The target is a bacteriocin immunity protein from Saganbacteria: MNAQEEVLIKKFKRFLDDVKISKPEHLFQLEDKVIKEITRIAETHTSDEAKIVILEIREYLFSHSEINTEPHIKPLLKSFQYSIEGAISTALCCL

We start from this antibody Fv, with VH and VL each numbered sequentially: VH: EVQLQQSGVELVRAGSSVKMSCKASGYTFTDYAMNWVKQRPGQGLEWIGYNYAGDGRIAYNEKFKGKTTLTVDKSSSTAYMQLRSLTSEDSAVYFCARGATPLLLFQFGYWGQGTTLTVSS VL: DIQMTQIPSSLSASLGDRVSISCRASQDIYNILNWYQQKPDGTIKLLIYFANTLQSGVPSRFSGSGSGTDYSLTISNLEQEDIATYFCQQHYRRPLTFGGGTKLEIK

The two are predicted to dock like this:
Amino acid sequence: MNAQEEVLIKKFKRFLDDVKISKPEHLFQLEDKVIKEITRIAETHTSDEAKIVILEIREYLFSHSEINTEPHIKPLLKSFQYSIEGAISTALCCL
Amino acid sequence: EVQLQQSGVELVRAGSSVKMSCKASGYTFTDYAMNWVKQRPGQGLEWIGYNYAGDGRIAYNEKFKGKTTLTVDKSSSTAYMQLRSLTSEDSAVYFCARGATPLLLFQFGYWGQGTTLTVSS
Amino acid sequence: DIQMTQIPSSLSASLGDRVSISCRASQDIYNILNWYQQKPDGTIKLLIYFANTLQSGVPSRFSGSGSGTDYSLTISNLEQEDIATYFCQQHYRRPLTFGGGTKLEIK
């Protein structure tokens, strides 16, 4: 993993950490950005390093949804997570 | 040198609880997740979950969620696993394991020696 | 959950032999698969990750291959120290799951 990818992952983790206090509409905006970044990583890397980055993003999303304390947010986080899983599977297919 | 030193053999009664430890050395404890794996004779290996001390993330295999509690003590670089309401099904060797790199949570490059738990009736 | 089916459950071979162990996943896991060796004393080490990448310090007589749902570990030029139980493990989706293991013995 290069330094630019590490910085990007840290930004996504920080943003996702705040999602548990965010309004549901913010999750949909994040969805599009995360899908675009997963797609970009898969298209610019074909190595184990791209797999590492993509898998870490997914693990962060999973573990973040498990520590969500807002009951009305949980179904929306599951829907968001489902959409991201589709993008991740598509990206990993090409690696 | 990375080392994971686990606590000793445990013989405990059914219905009680046990807390076992995994002391880490040779690396920055907060940079890696600590995973736990169960091995019963003839049943292979089962992933229990992890605790990532760096940001407090904890994940469980759903099968173990009501059975286990994973904690860490950052000041002593030690991970803990507590098992409650013990039955004979909990008799096993339990391993702690660390990922090969900070971002590879599930490629277990380093393993503790295992803690054998025997649950008596 | 992704089921990992490992074949054979036990294997007997001679020194110098080439052996292969099969691991099948219940769905595509995109080469996100590890191989582990557990020695008779219980110690475990990582041999191969991402299906075919050899871990540092592991002898080159070990190799991994496969894609999709079908994966294999091959040990060429079998040595006495290779007496162990071998496990595959996927980490494509939680929960992480392991194959049932293959116990390798030397005749």

Every structure and binding effect we discuss is a computed prediction, and none has been measured.

## Round 1: VH Phe106

We begin in CDR-H3, changing VH phenylalanine 106 to alanine, and the modelled interaction gets stronger. The ring rests against target Glu59, whereas alanine makes no lasting contact. Elsewhere, VH Leu104 leaves target Ile52 and gains a backbone hydrogen bond to Glu56, while VH Arg57 trades its salt bridge with target Glu56 for a hydrogen bond to Ser63 and escapes the like charge of Lys13. Removing bulk probably lets the loops settle. This becomes the parent sequence, the best so far, on which we build.

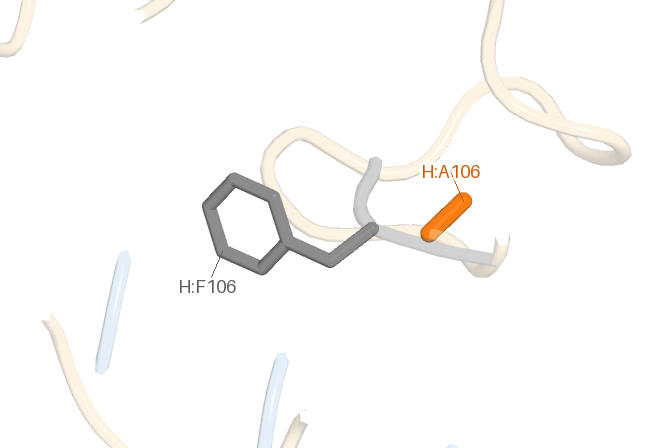
VH phenylalanine 106 to alanine, with the old binder overlaid on the new pose; old side chains are gray, new ones orange and target residues blue, though none is near enough here. The close-ups each come from a single predicted structure, whose polar contacts are dashed; the text follows the consensus of the predictions, so the two can differ.

## Round 2: VH Leu103 and VL Phe50

Next we pair VH leucine 103 to threonine with VL phenylalanine 50 to leucine, and the modelled interaction strengthens. Threonine keeps leucine's contacts with target Met1, Ile52 and Glu56, and its hydroxyl may suit that partly polar patch. In CDR-L2, the new leucine keeps target Asp48 and Ile52 but exchanges Lys51 for Glu49, while VL Ile32 picks up target Lys51. We cannot credit either mutation alone, and both join the parent sequence.

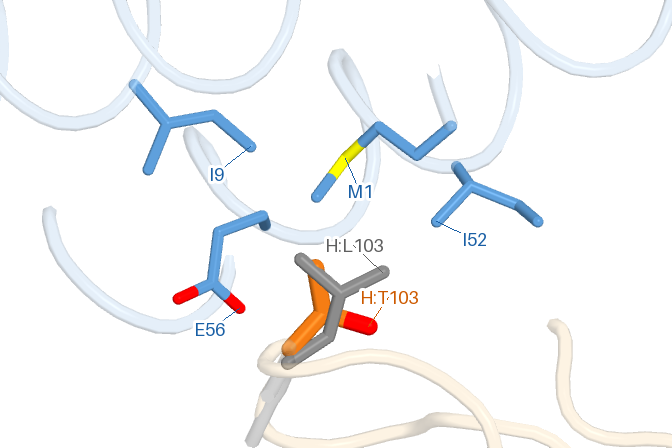
VH leucine 103 to threonine, with target Met1, Ile9, Ile52 and Glu56.

## Round 3: VL Arg94

Changing VL arginine 94 to asparagine, in CDR-L3, makes the modelled interaction much weaker. Arginine forms a salt bridge with target Glu59, which a short, neutral amide cannot replace. That is the likely cost, although the variant cannot be placed reliably on the target.

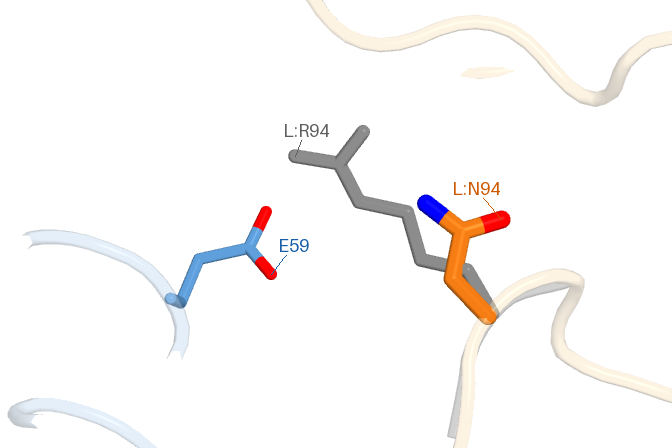
VL arginine 94 to asparagine, overlaid on the parent's pose beside target Glu59.

## Round 4: VL Asn31

In CDR-L1 we try VL asparagine 31 to threonine, and the modelled interaction weakens. Asparagine only grazes target Lys51, while threonine hydrogen-bonds to it. That looks like a gain, so the contacts do not explain the result.

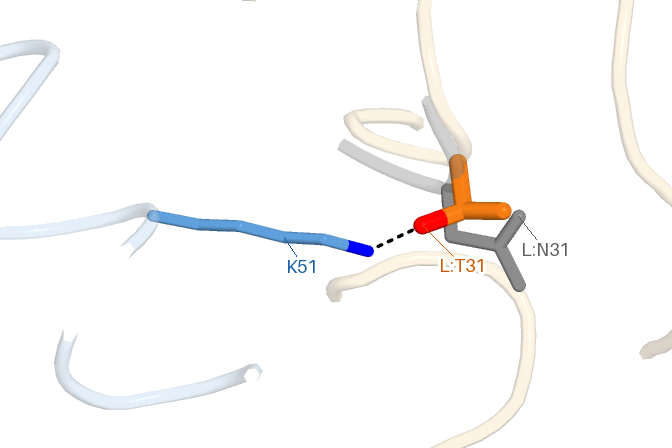
VL asparagine 31 to threonine, beside target Lys51.

## Round 5: VH Leu104

With VH leucine 104 to tyrosine, in CDR-H3, the modelled interaction gets far weaker. Tyrosine keeps the backbone hydrogen bond to target Glu56 and the packing against Glu56 and Glu59, and it also reaches Tyr60. VH Thr101 gains target Met1, but VL Ile32 loses target Lys51. Perhaps this site needs leucine's particular shape more than extra surface.

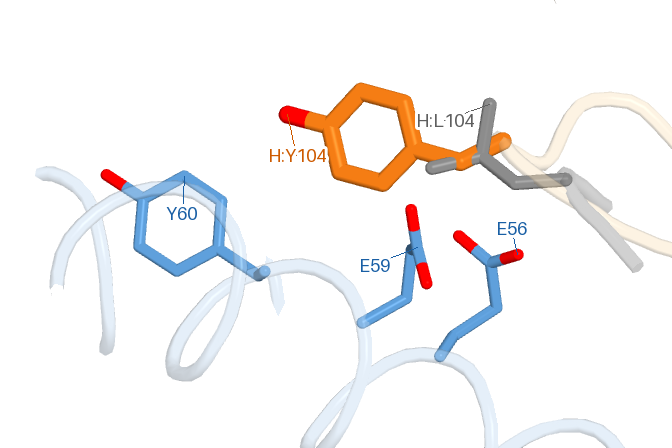
VH leucine 104 to tyrosine, with target Glu56, Glu59 and Tyr60.

## Round 6: VH Thr103

Next door, VH threonine 103 to alanine weakens the modelled interaction sharply. Alanine still meets target Glu56 but no longer reaches Met1 or Ile52. A lone methyl group seems too small to cover those hydrophobic side chains.

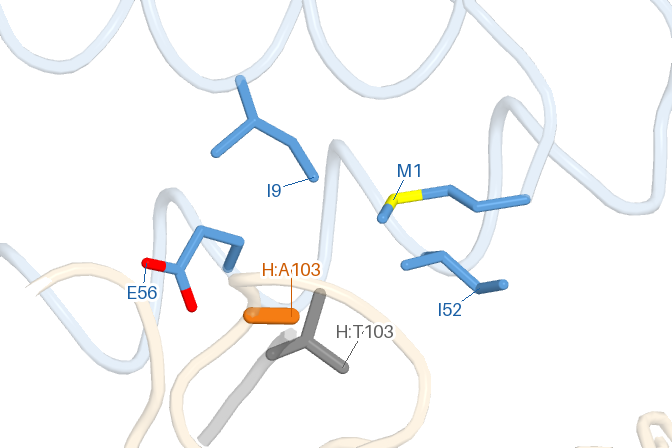
VH threonine 103 to alanine, with target Met1, Ile9, Ile52 and Glu56.

## Round 7: VH Arg57

Moving to CDR-H2, we change VH arginine 57 to leucine and get a much weaker modelled interaction. Arginine lies against target Tyr60 and hydrogen-bonds to Ser63. Leucine touches both, plus His64, but cannot make that bond. VH Tyr50 now bonds to target Ser63 instead, while VH Leu104 and VL Tyr30 lose some packing. Arginine's length and polar tip may be hard to replace.

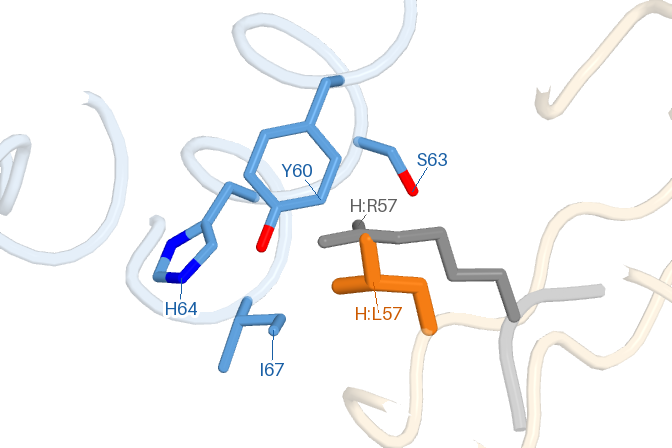
VH arginine 57 to leucine, with target Tyr60, Ser63, His64 and Ile67.

## Round 8: VH Leu105

Back in CDR-H3, VH leucine 105 to threonine leaves the modelled interaction far weaker. Leucine presses against target Glu59, while the shorter threonine only brushes Glu56 and Glu59. The hydrogen bonds gained in round 1 also disappear, which suggests that this leucine helps position its neighbours.

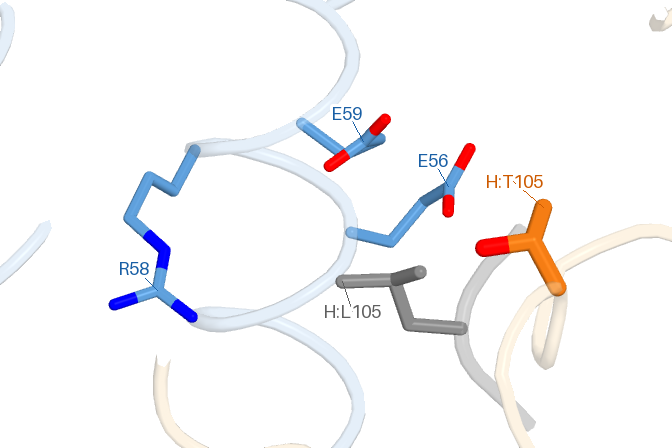
VH leucine 105 to threonine, with target Glu56, Arg58 and Glu59.

## Round 9: VL Tyr92

Now take VL tyrosine 92 to methionine, in CDR-L3. The modelled interaction weakens greatly. The backbone hydrogen bond to target Arg58 and the contact with Leu92 survive, but packing against Leu55 goes, and VL Ile32 loses target Lys51. A flexible chain may fit this hydrophobic patch less well than a flat ring.

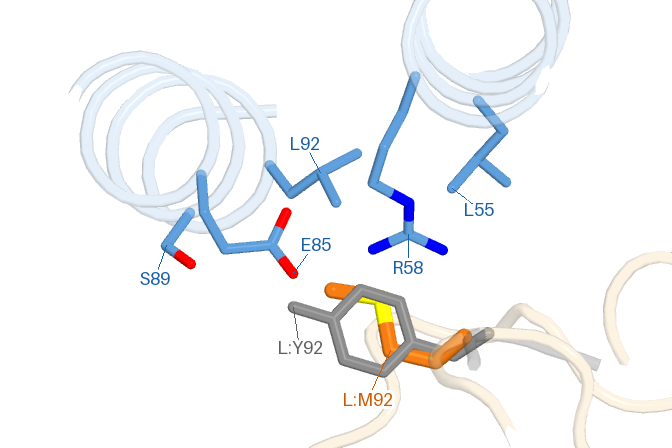
VL tyrosine 92 to methionine, with target Leu55, Arg58 and Leu92.

## Round 10: VH Asp55

When we mutate VH aspartate 55 to leucine, in CDR-H2, the modelled interaction becomes much weaker. Aspartate makes only glancing contact with target Tyr60, and the variant has no dependable pose, so the contacts offer little explanation.

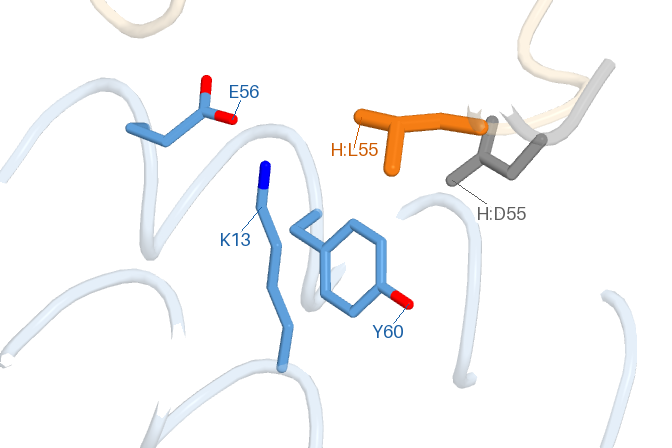
VH aspartate 55 to leucine, overlaid on the parent's pose near target Lys13, Glu56 and Tyr60.

## Round 11: VH Ala106

Changing VH alanine 106 to phenylalanine restores the starting residue, and the modelled interaction gets far weaker. Where alanine has no stable partner, the ring regains target Glu59, but the pose shifts. VH Arg57 and VH Leu104 lose their hydrogen bonds, and VH Pro102 leaves target Met1. This mirrors round 1 and supports the idea that the ring obstructs better contacts.

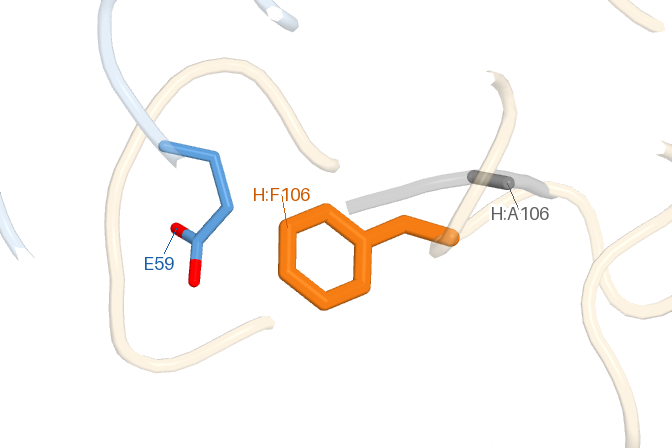
VH alanine 106 to phenylalanine near target Glu59, with the old binder overlaid on the new pose.

## Round 12: VL Tyr92

VL tyrosine 92 to glycine gives a weaker modelled interaction. The backbone bond to target Arg58 persists, but packing against Leu55 and Leu92 vanishes. The binder shifts, bringing VH Leu105 onto target Leu55 and letting VL His91 hydrogen-bond to target Arg58 and Glu59. That compensation may be why glycine costs less than methionine.

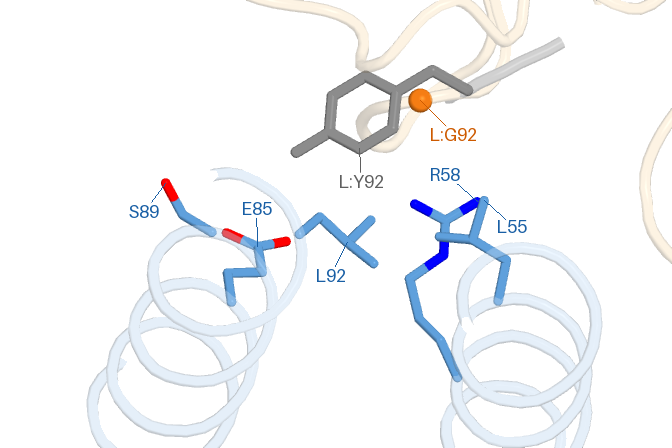
VL tyrosine 92 to glycine, with target Leu55, Arg58 and Leu92.

## Round 13: VH Asp55 and VL Tyr92

Together, VH aspartate 55 to glycine and VL tyrosine 92 to phenylalanine make the modelled interaction much weaker. In the parent sequence, the aspartate skims target Tyr60 and the tyrosine covers target Leu55 and Leu92. Phenylalanine keeps a ring, but no trustworthy pose emerges, and we cannot divide the blame.

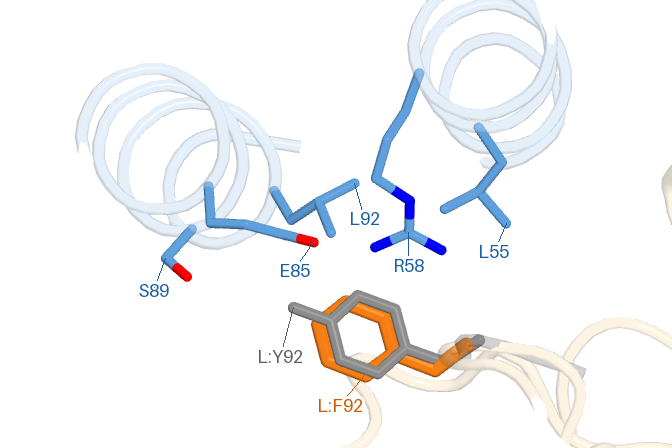
VL tyrosine 92 to phenylalanine, overlaid on the parent's pose with target Leu55, Arg58 and Leu92.

## Round 14: VL Leu50

We trim VL leucine 50 to alanine, and the modelled interaction weakens steeply. Leucine sits against target Asp48, Glu49 and Ile52. Alanine probably cannot span that stretch of helix, though the variant's placement is too uncertain to confirm this.

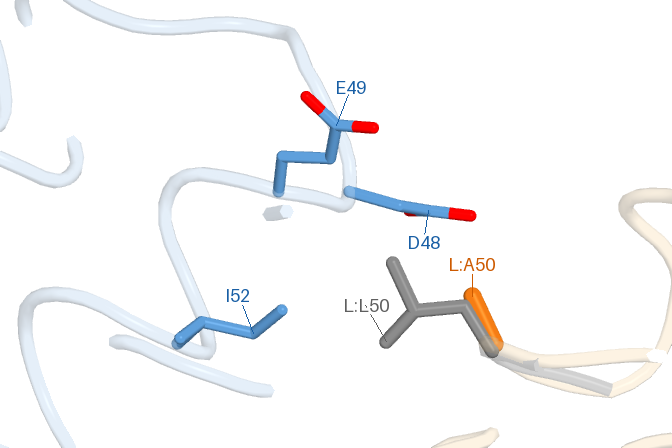
VL leucine 50 to alanine, overlaid on the parent's pose with target Asp48, Glu49 and Ile52.

## Round 15: VH Arg57 and VL Arg94

Combining VH arginine 57 to leucine with VL arginine 94 to phenylalanine yields a far weaker modelled interaction. We have no reliable pose, but these nonpolar side chains can supply neither the hydrogen bond to target Ser63 nor the salt bridge to Glu59. Removing positive charge beside an acidic helix plausibly hurts, consistent with rounds 3 and 7.

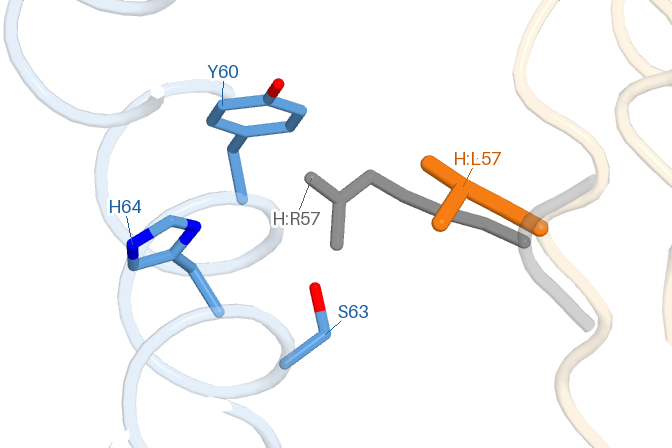
VH arginine 57 to leucine, overlaid on the parent's pose with target Tyr60, Ser63 and His64.

## Round 16: VH Tyr50 and VH Arg57

Within CDR-H2, we change VH tyrosine 50 to tryptophan and VH arginine 57 to glycine. The modelled interaction is much weaker. Tryptophan leans on target Ser63, giving up tyrosine's hydrogen bond and packing with Glu59. Glycine loses target Tyr60 and Ser63 and scarcely reaches His64 and Ile67. Either loss could be responsible.

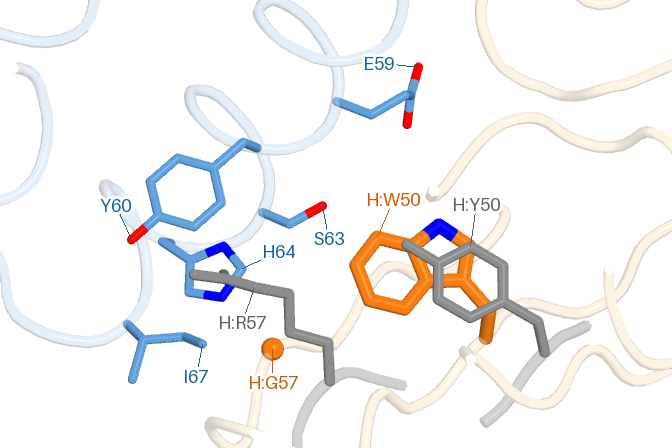
VH tyrosine 50 to tryptophan and VH arginine 57 to glycine, with target Glu59, Tyr60, Ser63, His64 and Ile67.

## Round 17: VH Leu104

With VH leucine 104 to isoleucine, the modelled interaction gets far weaker. Both isomers make the backbone bond to target Glu56 and lie against Glu56 and Glu59, so the contacts leave this unexplained. Branching nearer the backbone may strain the loop, which would fit the shape preference suggested by tyrosine.

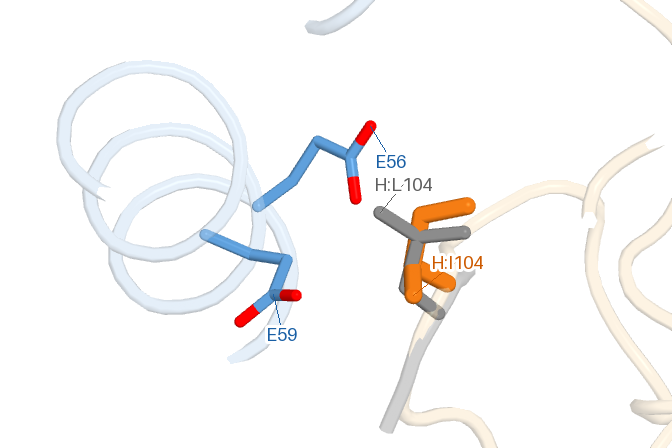
VH leucine 104 to isoleucine, with target Glu56 and Glu59.

## Round 18: VH Ala59 and VL Tyr30

We pair VH alanine 59 to tyrosine with VL tyrosine 30 to glutamine, and the modelled interaction weakens greatly. The CDR-H2 mutation swaps a faint contact with target Glu59 for one with Glu66. In CDR-L1, glutamine keeps target Leu92 and the backbone bond to Lys51, but loses Ser89 and Cys93. The missing ring may matter, though this pair does not isolate it.

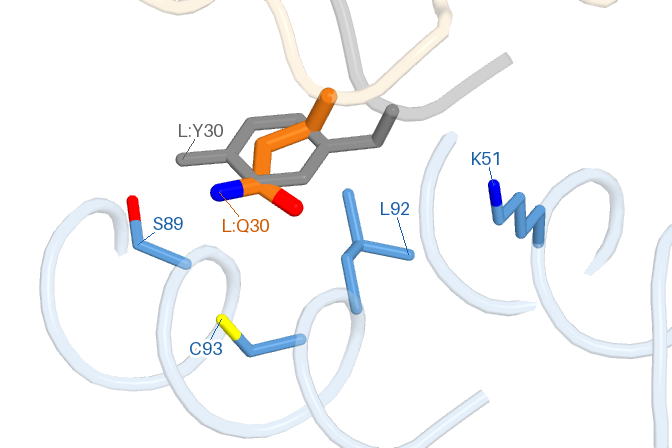
VL tyrosine 30 to glutamine, with target Lys51, Ser89, Leu92 and Cys93.

## What the predictions favor

The best design is the parent sequence from round 2, carrying VH Ala106, VH Thr103 and VL Leu50: VH: EVQLQQSGVELVRAGSSVKMSCKASGYTFTDYAMNWVKQRPGQGLEWIGYNYAGDGRIAYNEKFKGKTTLTVDKSSSTAYMQLRSLTSEDSAVYFCARGATPTLLAQFGYWGQGTTLTVSS VL: DIQMTQIPSSLSASLGDRVSISCRASQDIYNILNWYQQKPDGTIKLLIYLANTLQSGVPSRFSGSGSGTDYSLTISNLEQEDIATYFCQQHYRRPLTFGGGTKLEIK

Its modelled interaction is much stronger than that of the starting design, and its interface is predicted with moderate confidence.

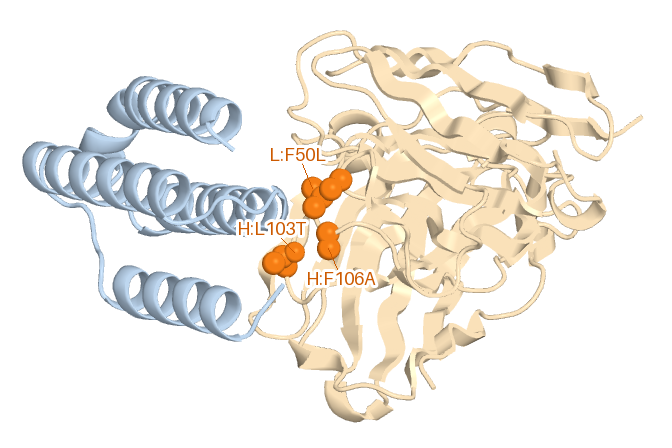
The whole final complex, with the target pale blue, the binder pale orange and side chains that differ from the start as orange spheres.

So what does this helical target want? The predictions favor polar partners along its acidic helix: VL Arg94 for a salt bridge and VH Tyr50 for a hydrogen bond to target Glu59, with VH Arg57 reaching target Ser63. In CDR-H3 they favor a close fit, with enough side chain at VH 103 to reach target Met1 and Ile52, leucines at VH 104 and 105, and a small residue at VH 106. They also favor VL Leu50 against target Ile52, and tyrosines at VL 30 and 92 around target Leu92.

They argue against removing those arginines, trimming the packing side chains, reshaping VH Leu104 or restoring the ring at VH 106. Even the lightly engaged VH Asp55 and VL Asn31 appear best kept, and an added contact alone is no promise of stronger predicted binding.